Side-chain replacements in a nanobody against an SbsA Ig-like domain-containing protein

The starting design was a nanobody that lay with its CDR3 loop along a short strand and the neighboring loops of its target, a bacterial SbsA Ig-like domain-containing protein. All structures and binding effects described here were computed, not measured. Residues are numbered sequentially along each chain, not by an antibody convention.

Target: MKKTHAITLAASLGVALAYGAGNEITVGNMPPSVVKTVPACGDTEVDPDLKEITVTFSKDMMTEKMWSVCQISSEHYPKRRKDLFYRDGRTFVFPVILKPGKTYVMWFNRAQYNSFRDTGNRPAVPYQLVFKTKDK

Starting nanobody: QVKLQESGGGLVQPGESLTLSCAVSVRITSDDDVGWYRQAPGKQREMVASIRSGGRIIYLDSVKGRFTVSRDNTKNTVKLQMNSLKPEDTAIYYCNADLLRGGNLHSYWGQGTQVTVSS

Modelled complex:
Amino acid sequence: MKKTHAITLAASLGVALAYGAGNEITVGNMPPSVVKTVPACGDTEVDPDLKEITVTFSKDMMTEKMWSVCQISSEHYPKRRKDLFYRDGRTFVFPVILKPGKTYVMWFNRAQYNSFRDTGNRPAVPYQLVFKTKDK
Amino acid sequence: QVKLQESGGGLVQPGESLTLSCAVSVRITSDDDVGWYRQAPGKQREMVASIRSGGRIIYLDSVKGRFTVSRDNTKNTVKLQMNSLKPEDTAIYYCNADLLRGGNLHSYWGQGTQVTVSS
Repeated sequence: MKKTHAITLAASLGVALAYGAGNEITVGNMPPSVVKTVPACGDTEVDPDLKEITVTFSKDMMTEKMWSVCQISSEHYPKRRKDLFYRDGRTFVFPVILKPGKTYVMWFNRAQYNSFRDTGNRPAVPYQLVFKTKDK
Repeated sequence: QVKLQESGGGLVQPGESLTLSCAVSVRITSDDDVGWYRQAPGKQREMVASIRSGGRIIYLDSVKGRFTVSRDNTKNTVKLQMNSLKPEDTAIYYCNADLLRGGNLHSYWGQGTQVTVSS
């Protein structure tokens, strides 16, 4: 029997459970997803002098100290430069210090670390950002 | 499972003092942000006092000089000393911790404790 990756299964099950009330699926009753990042996921030519990473969600979020940002290893996780914050109701900001010629990997939510949440307290679908900075 | 438990809320007269305490079920380190937020009925939650990574302390302007936040890392507690309480300080007070563990940064919240300052 094929194993479905846990995030996909959990998202599918969570969608079914979260949406049972009212019998209607709407933008408002679906979990938030990441719709844009800066830098873009998969970008291999990121300026190492970039001062912040941003993540834009599909819905208004709980913005007051409501986040989970996870590493795969310390080597591939950027150093935080300043306090984390939301720029607006949907755009999360992670100020950074990056090094040239480095690959970075960040998770915005994971199954057990899911504090990126919309105003209805629904966890965002986990998102992995991967990018590489230019050599200097 | 990380848990935050507030205590020390209650009903007091204007000008009186309260000490809130937050028990954190894991060790607090210098990499962690800890602090106190409050929410009055019909208002947004606001930061009251925060101890940021590296030990920098930030207060809401309206409580500076009256409130003091501290932590005791041997007891894993965060305290808020509230002096010269005013009716405007009436709110539910929440403990918050942004815990950095093995590179995983995650926000934790307590359930809150009510502080009521009678008019």

Binder residues 104 to 107 ran beside the target's Trp67, Ser68, Val69 and Cys70, with Leu105 and Ser107 pairing backbone to backbone. The target's Lys65 formed salt bridges with the binder's Asp33 and Asp98 and rested against its Tyr37, Asn96 and Trp109. In CDR2, Arg52 and Arg56 paired with the target's Asp83. Each variant was made from the best design so far, called the working design, and compared with it. Replacements always refer to the binder.

The first variant, Arg52Tyr/His106Asn, underperformed in silico. Tyrosine gave up the salt bridge to the target's Asp83 and only grazed that residue. Asparagine kept histidine's contacts with the target's Ser68 and Tyr113 but no longer lay against Ser115. Either loss could have contributed.

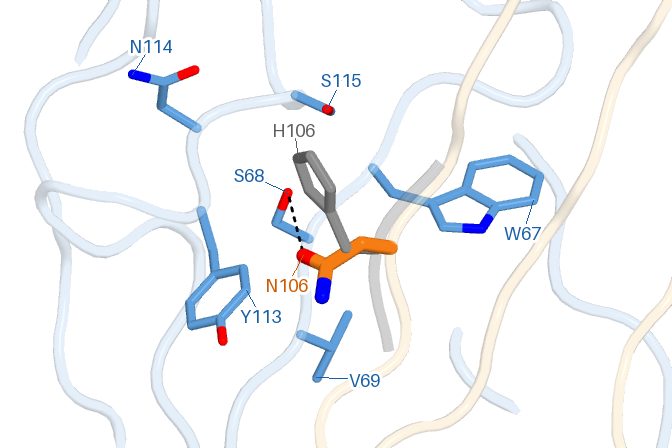
His106Asn near the target's Ser68, Tyr113 and Ser115, with the old side chain in gray, the new one in orange and target residues in blue. Only one of the repeated predictions is pictured each time, with dashes for its possible hydrogen bonds; the text goes by what most predictions agree on, which may be fewer bonds.

Ser107Asp, in CDR3, was predicted to weaken binding greatly. Serine had hydrogen-bonded to the backbone of the target's Lys65 and Trp67, whereas the variant could not be placed reliably. A small hydroxyl can donate a hydrogen bond at close quarters, which a larger, charged carboxylate cannot.

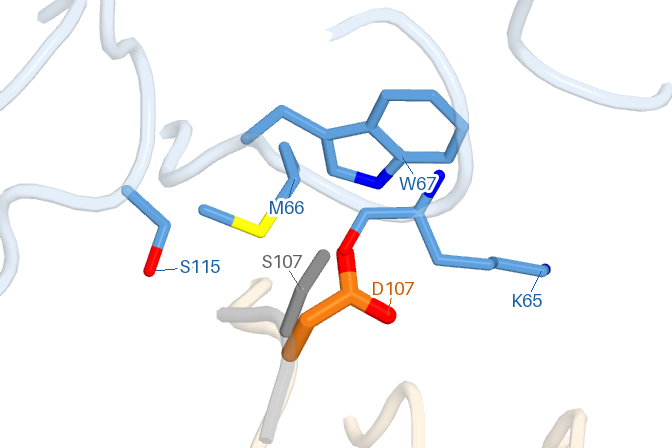
Ser107Asp beside the target's Lys65, Met66, Trp67 and Ser115.

Asn96Asp/Asp98Leu outperformed the starting nanobody in silico and became the working design. The pair moved a negative charge within CDR3: Asp96 gained a salt bridge to the target's Lys65, while position 98 surrendered its own, along with a hydrogen bond to Trp67. Leucine made only light contact with the target's Lys65, Trp67 and Arg80. The lysine thus kept an acidic partner while a nonpolar group came near the tryptophan, although neither replacement could be credited alone.

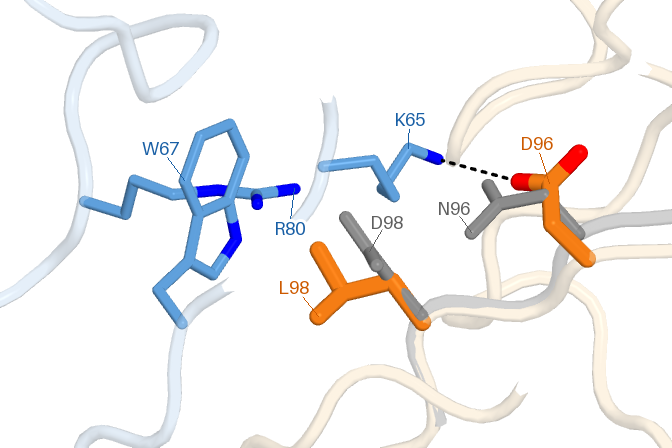
Asn96Asp and Asp98Leu with the target's Lys65, Trp67 and Arg80.

His106Asn, now made by itself, was inferior by the score. Like histidine, asparagine hydrogen-bonded to the target's Ser68 and packed against Ser68 and Tyr113, and it even added a hydrogen bond to Ser115. These contacts did not explain the decline.

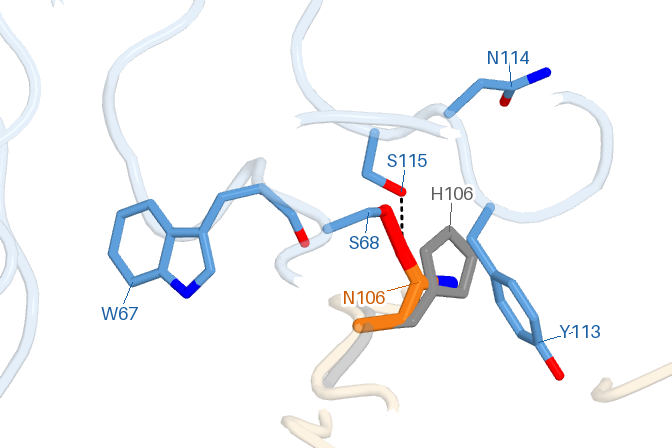
His106Asn among the target's Trp67, Ser68, Tyr113 and Ser115.

For Arg52Ser/Leu98Asp/Leu105Val/His106Asn, the predicted effect was strongly negative, and no dependable binding arrangement emerged. The variant removed the arginine that paired with the target's Asp83, put a second acid beside the binder's Asp96, and altered both residues facing the target's Ser68 and Val69. The damage could not be assigned to any one change.

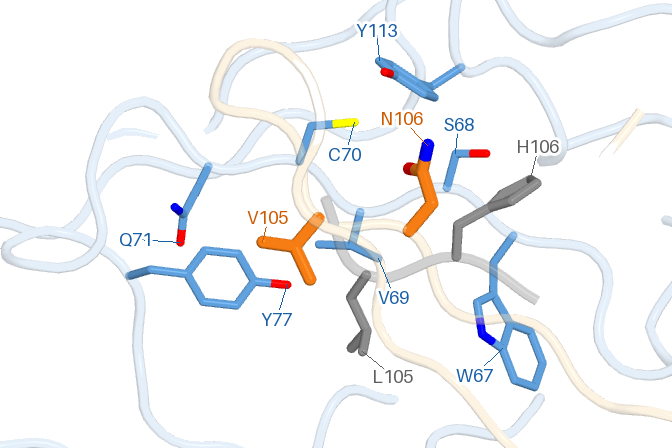
Leu105Val and His106Asn along the target's Trp67, Ser68, Val69 and Cys70.

Leu98Ile/Ser107Met was predicted to be severely damaging and left the nanobody's position uncertain. Isoleucine was a modest change at a lightly engaged site. Methionine was the likelier cause, since it replaced the hydroxyl that bonded to the target's backbone with a long nonpolar chain.

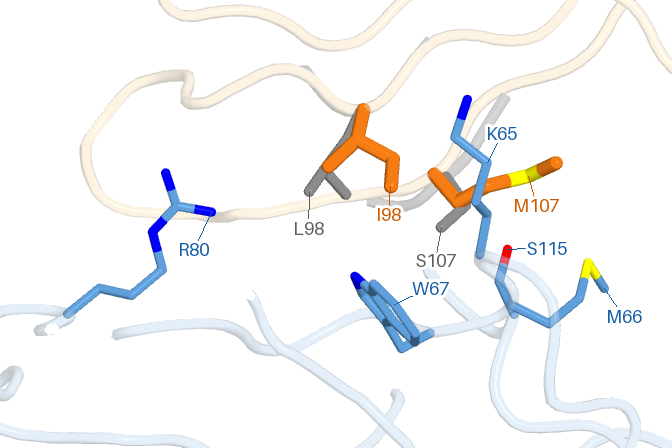
Leu98Ile and Ser107Met near the target's Lys65, Trp67 and Arg80.

Ser107Arg underperformed by a wide margin in silico, again without a credible complex. Arginine can donate hydrogen bonds, but it probably had no room where serine had fitted against the target's Lys65 and Trp67. Since both an acid and a base had fared badly here, size seemed a better explanation than the sign of the charge.

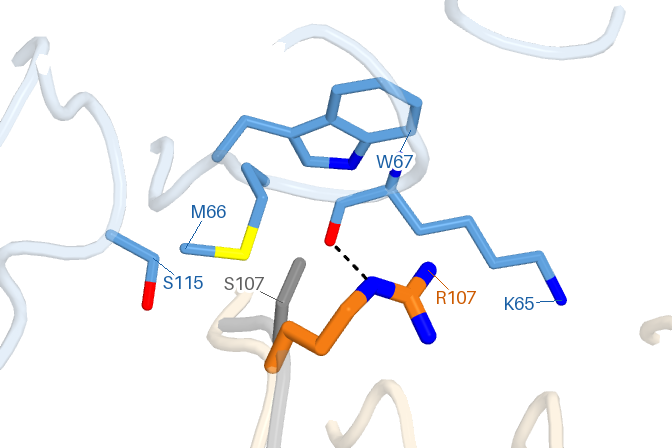
Ser107Arg beside the target's Lys65, Met66 and Trp67.

Asp33Glu, in CDR1, was predicted to strengthen binding and was carried forward. Aspartate had formed a salt bridge with the target's Lys65 alone. Glutamate, longer by one methylene group, kept that bridge and also reached Arg80, while the binder's Arg52 settled against the target's Asp83. The added reach apparently outweighed bringing the new carboxylate near the like charge of Asp83.

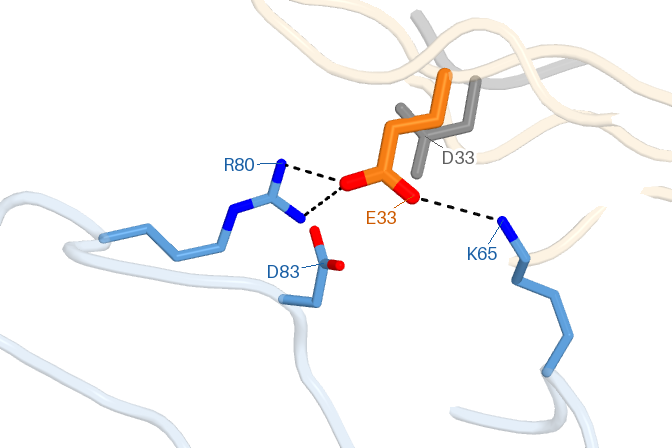
Asp33Glu with the target's Lys65, Arg80 and Asp83.

Glu33Arg/Ser53Thr/Leu98Val/Ser107Asp was far inferior by the score, and its placement on the target was unresolved. Arginine put a positive charge where glutamate had bridged the target's Lys65 and Arg80, and Ser107Asp had already been harmful alone. Little could be learned about the milder replacements at the lightly engaged positions 53 and 98.

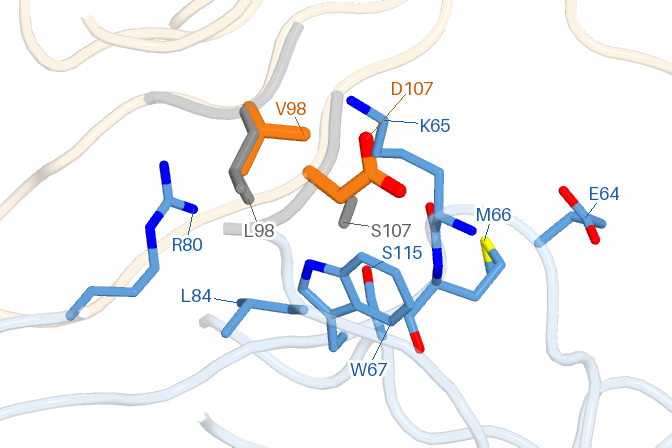
Leu98Val and Ser107Asp laid onto the earlier design's pose, near the target's Lys65, Trp67 and Arg80.

The predicted effect of Ile58Leu/Leu98Lys/Asn104Phe/Ser107Pro was sharply negative, with no trustworthy model of the interface. Proline lacks both the hydroxyl and the backbone NH of serine, so it probably disrupted bonding to the target's Lys65 and Trp67. Lysine also brought positive charge toward the target's Lys65 and Arg80, and phenylalanine added bulk where asparagine had met Cys70 and Tyr113. These effects could not be separated.

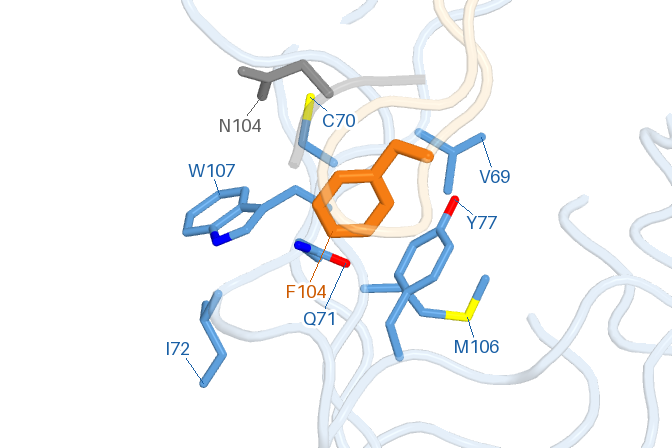
Asn104Phe laid onto the earlier design's pose, near the target's Val69, Cys70, Gln71 and Tyr77.

Arg52Tyr/Ser53Arg, both in CDR2, was predicted to weaken binding. Tyrosine still packed against the target's Asp83 but could not supply a salt bridge. Arg53 reached the target's Arg80, which serine had only brushed, and hydrogen-bonded to its backbone. That contact also brought two positive side chains together, which may have offset its value.

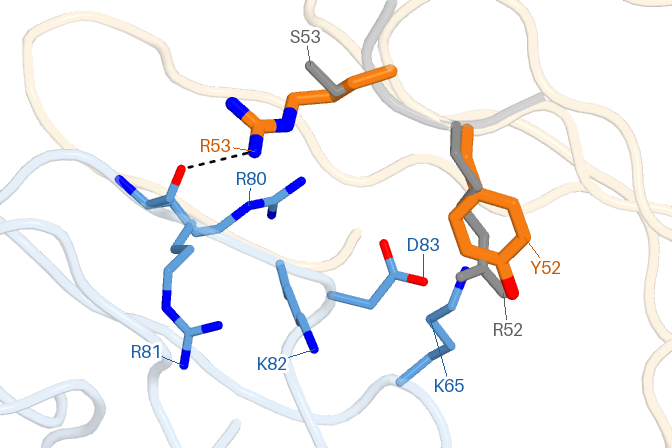
Arg52Tyr and Ser53Arg near the target's Lys65, Arg80 and Asp83.

Ser50Asp/Arg52Tyr/Ile58Lys/Asp96Asn was superior by the score and became the working design. Asp50, in CDR2, formed a salt bridge with the target's Lys65 where serine had made no lasting contact, and the restored Asn96 went back to packing against that lysine. Tyr52 rested on the target's Asp83, and Lys58 had no persistent partner. Hydrogen bonds from the binder's Tyr37, Ser107 and Trp109 to the target's Glu64, Trp67 and Lys65, respectively, were lost.

Arg52Tyr had appeared in two less favorable variants, so its value may have depended on its neighbors. Plausibly, removing a positive charge near the target's Lys65 worked well once an acid occupied position 50, but no variant isolated this.

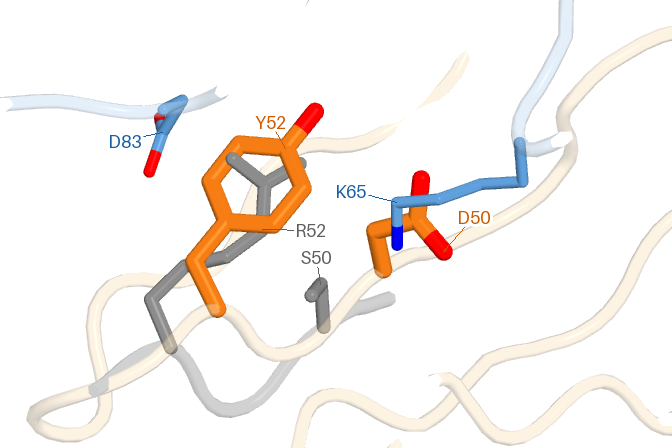
Ser50Asp and Arg52Tyr with the target's Lys65 and Asp83.

His106Asp was predicted to be advantageous and was retained. Aspartate kept histidine's hydrogen bonds to the target's Ser68 and Ser115 and its packing against Tyr113, while the backbone pairing of the binder's Ser107 with the target's Trp67 lapsed. The contacts alone did not account for the gain. A carboxylate may accept hydrogen bonds from the serine hydroxyls more strongly than a neutral group does, which would also fit the lack of benefit from the similarly sized asparagine.

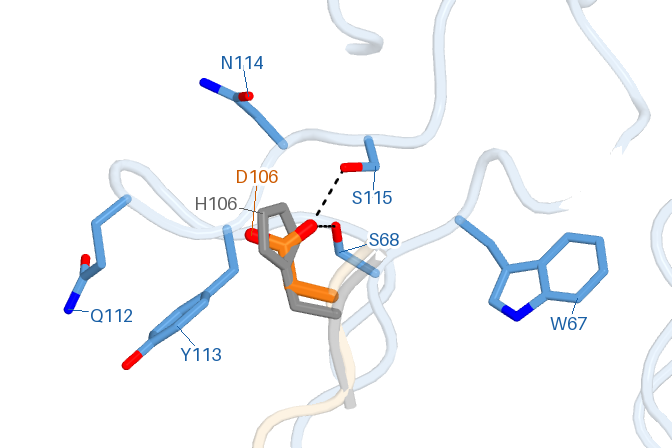
His106Asp among the target's Ser68, Tyr113 and Ser115.

Leu105Phe underperformed badly in silico. Phenylalanine kept the backbone bond to the target's Val69 and added packing against Arg80, Leu84 and Phe94. Elsewhere, however, the binder's Glu33 lost its salt bridge to Arg80, Tyr52 left Asp83, and Gly103 lost its backbone pairing with Gln71. New hydrogen bonds from the binder's Ser53, Gly102 and Gly103 evidently did not compensate. The ring seemed to have made room for itself at the expense of more useful interactions.

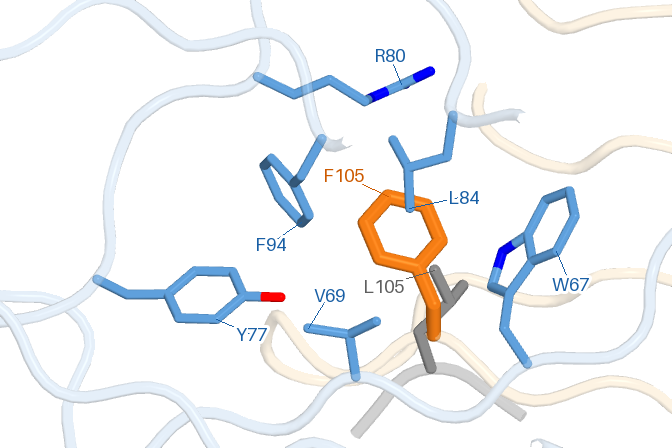
Leu105Phe near the target's Val69, Arg80, Leu84 and Phe94.

With Leu98Gly, the predicted effect was negative. Leucine had by now come to pack against the target's Trp67, and glycine offered no such contact. The salt bridge between the binder's Asp50 and the target's Lys65 also disappeared, suggesting that leucine helped to steady its surroundings as well as covering the tryptophan.

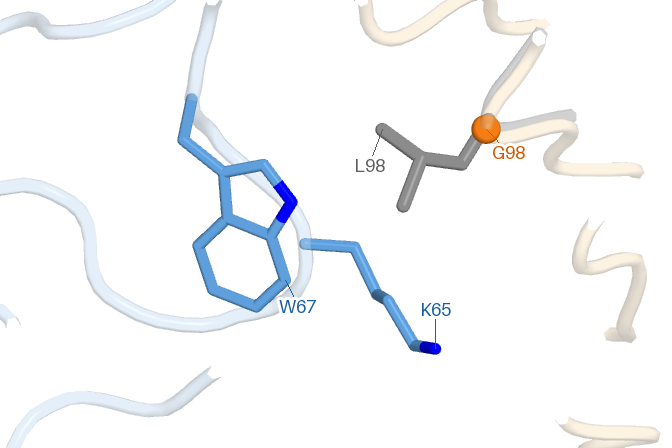
Leu98Gly with the target's Lys65 and Trp67.

Asn96Arg was predicted to be highly damaging, and the variant found no convincing seat on the target. Both asparagine and aspartate had been accommodated here against the target's Lys65. Arginine probably crowded that lysine and repelled its charge.

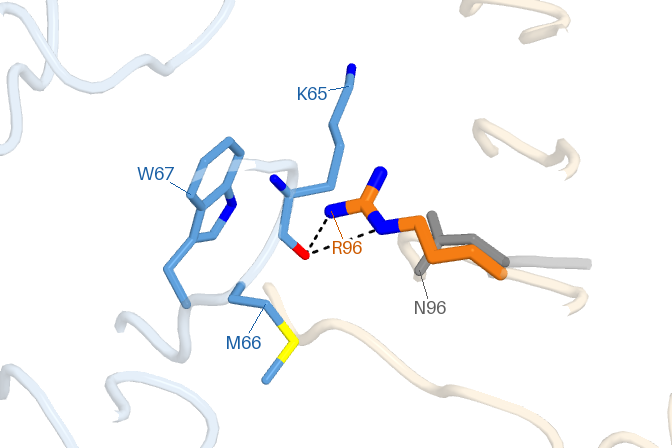
Asn96Arg beside the target's Lys65, Met66 and Trp67.

Tyr52Leu/Ser107Gln was markedly inferior by the score and gave no reliable complex. Leucine removed the ring that had rested on the target's Asp83, and glutamine lengthened the side chain bonded to the backbone of Lys65. Earlier results at position 107 made glutamine the stronger suspect, although it was not tested alone.

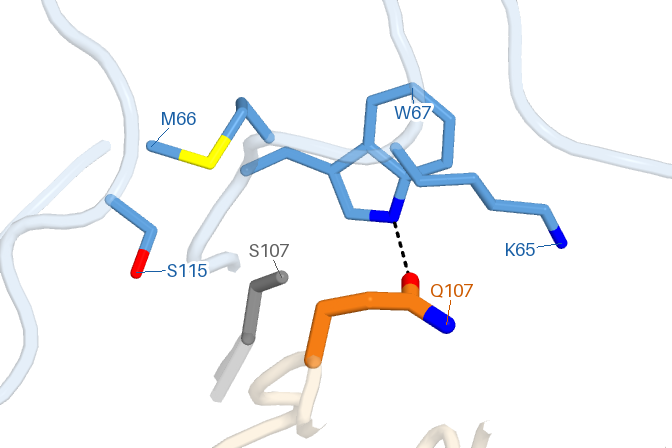
Ser107Gln near the target's Lys65, Met66, Trp67 and Ser115.

The best design overall was the one obtained with His106Asp. It carried Asp33Glu/Ser50Asp/Arg52Tyr/Ile58Lys/Asp98Leu/His106Asp relative to the starting nanobody, which it far outperformed in silico, and its interface was modelled with confidence.

Final nanobody: QVKLQESGGGLVQPGESLTLSCAVSVRITSDDEVGWYRQAPGKQREMVADIYSGGRIKYLDSVKGRFTVSRDNTKNTVKLQMNSLKPEDTAIYYCNALLLRGGNLDSYWGQGTQVTVSS

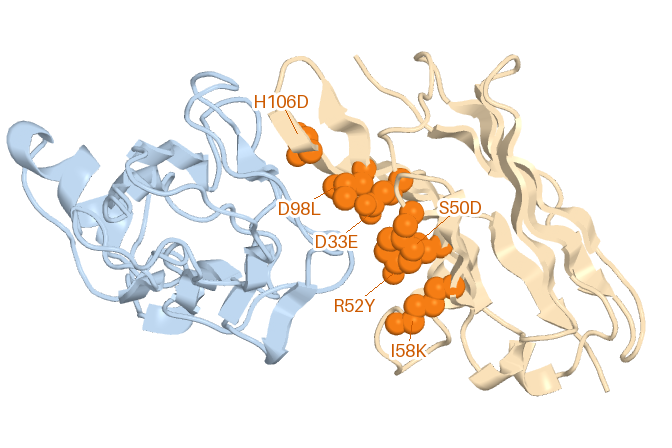
The whole final complex, with the target in pale blue, the binder in pale orange and side chains that differ from the start as orange spheres.

For this target, the predictions favored surrounding its Lys65 with well-placed acids: glutamate at binder position 33, long enough to reach Arg80 as well, and aspartate at 50 with asparagine at 96. The binder's Tyr37 and Trp109 packed against the same lysine, and its Tyr52 and Arg56 met the target's Asp83. Along CDR3, the favored pattern was leucine at 98 against the target's Trp67, backbone pairing from Gly103 and Leu105 to its Gln71 and Val69, aspartate at 106 between its Ser68 and Ser115, and a small serine at 107. The predictions argued against replacing Ser107 with anything bulkier, adding positive charge near the target's Lys65 and Arg80, stripping the side chain from position 98, or putting phenylalanine at 105, however many new contacts it appeared to make.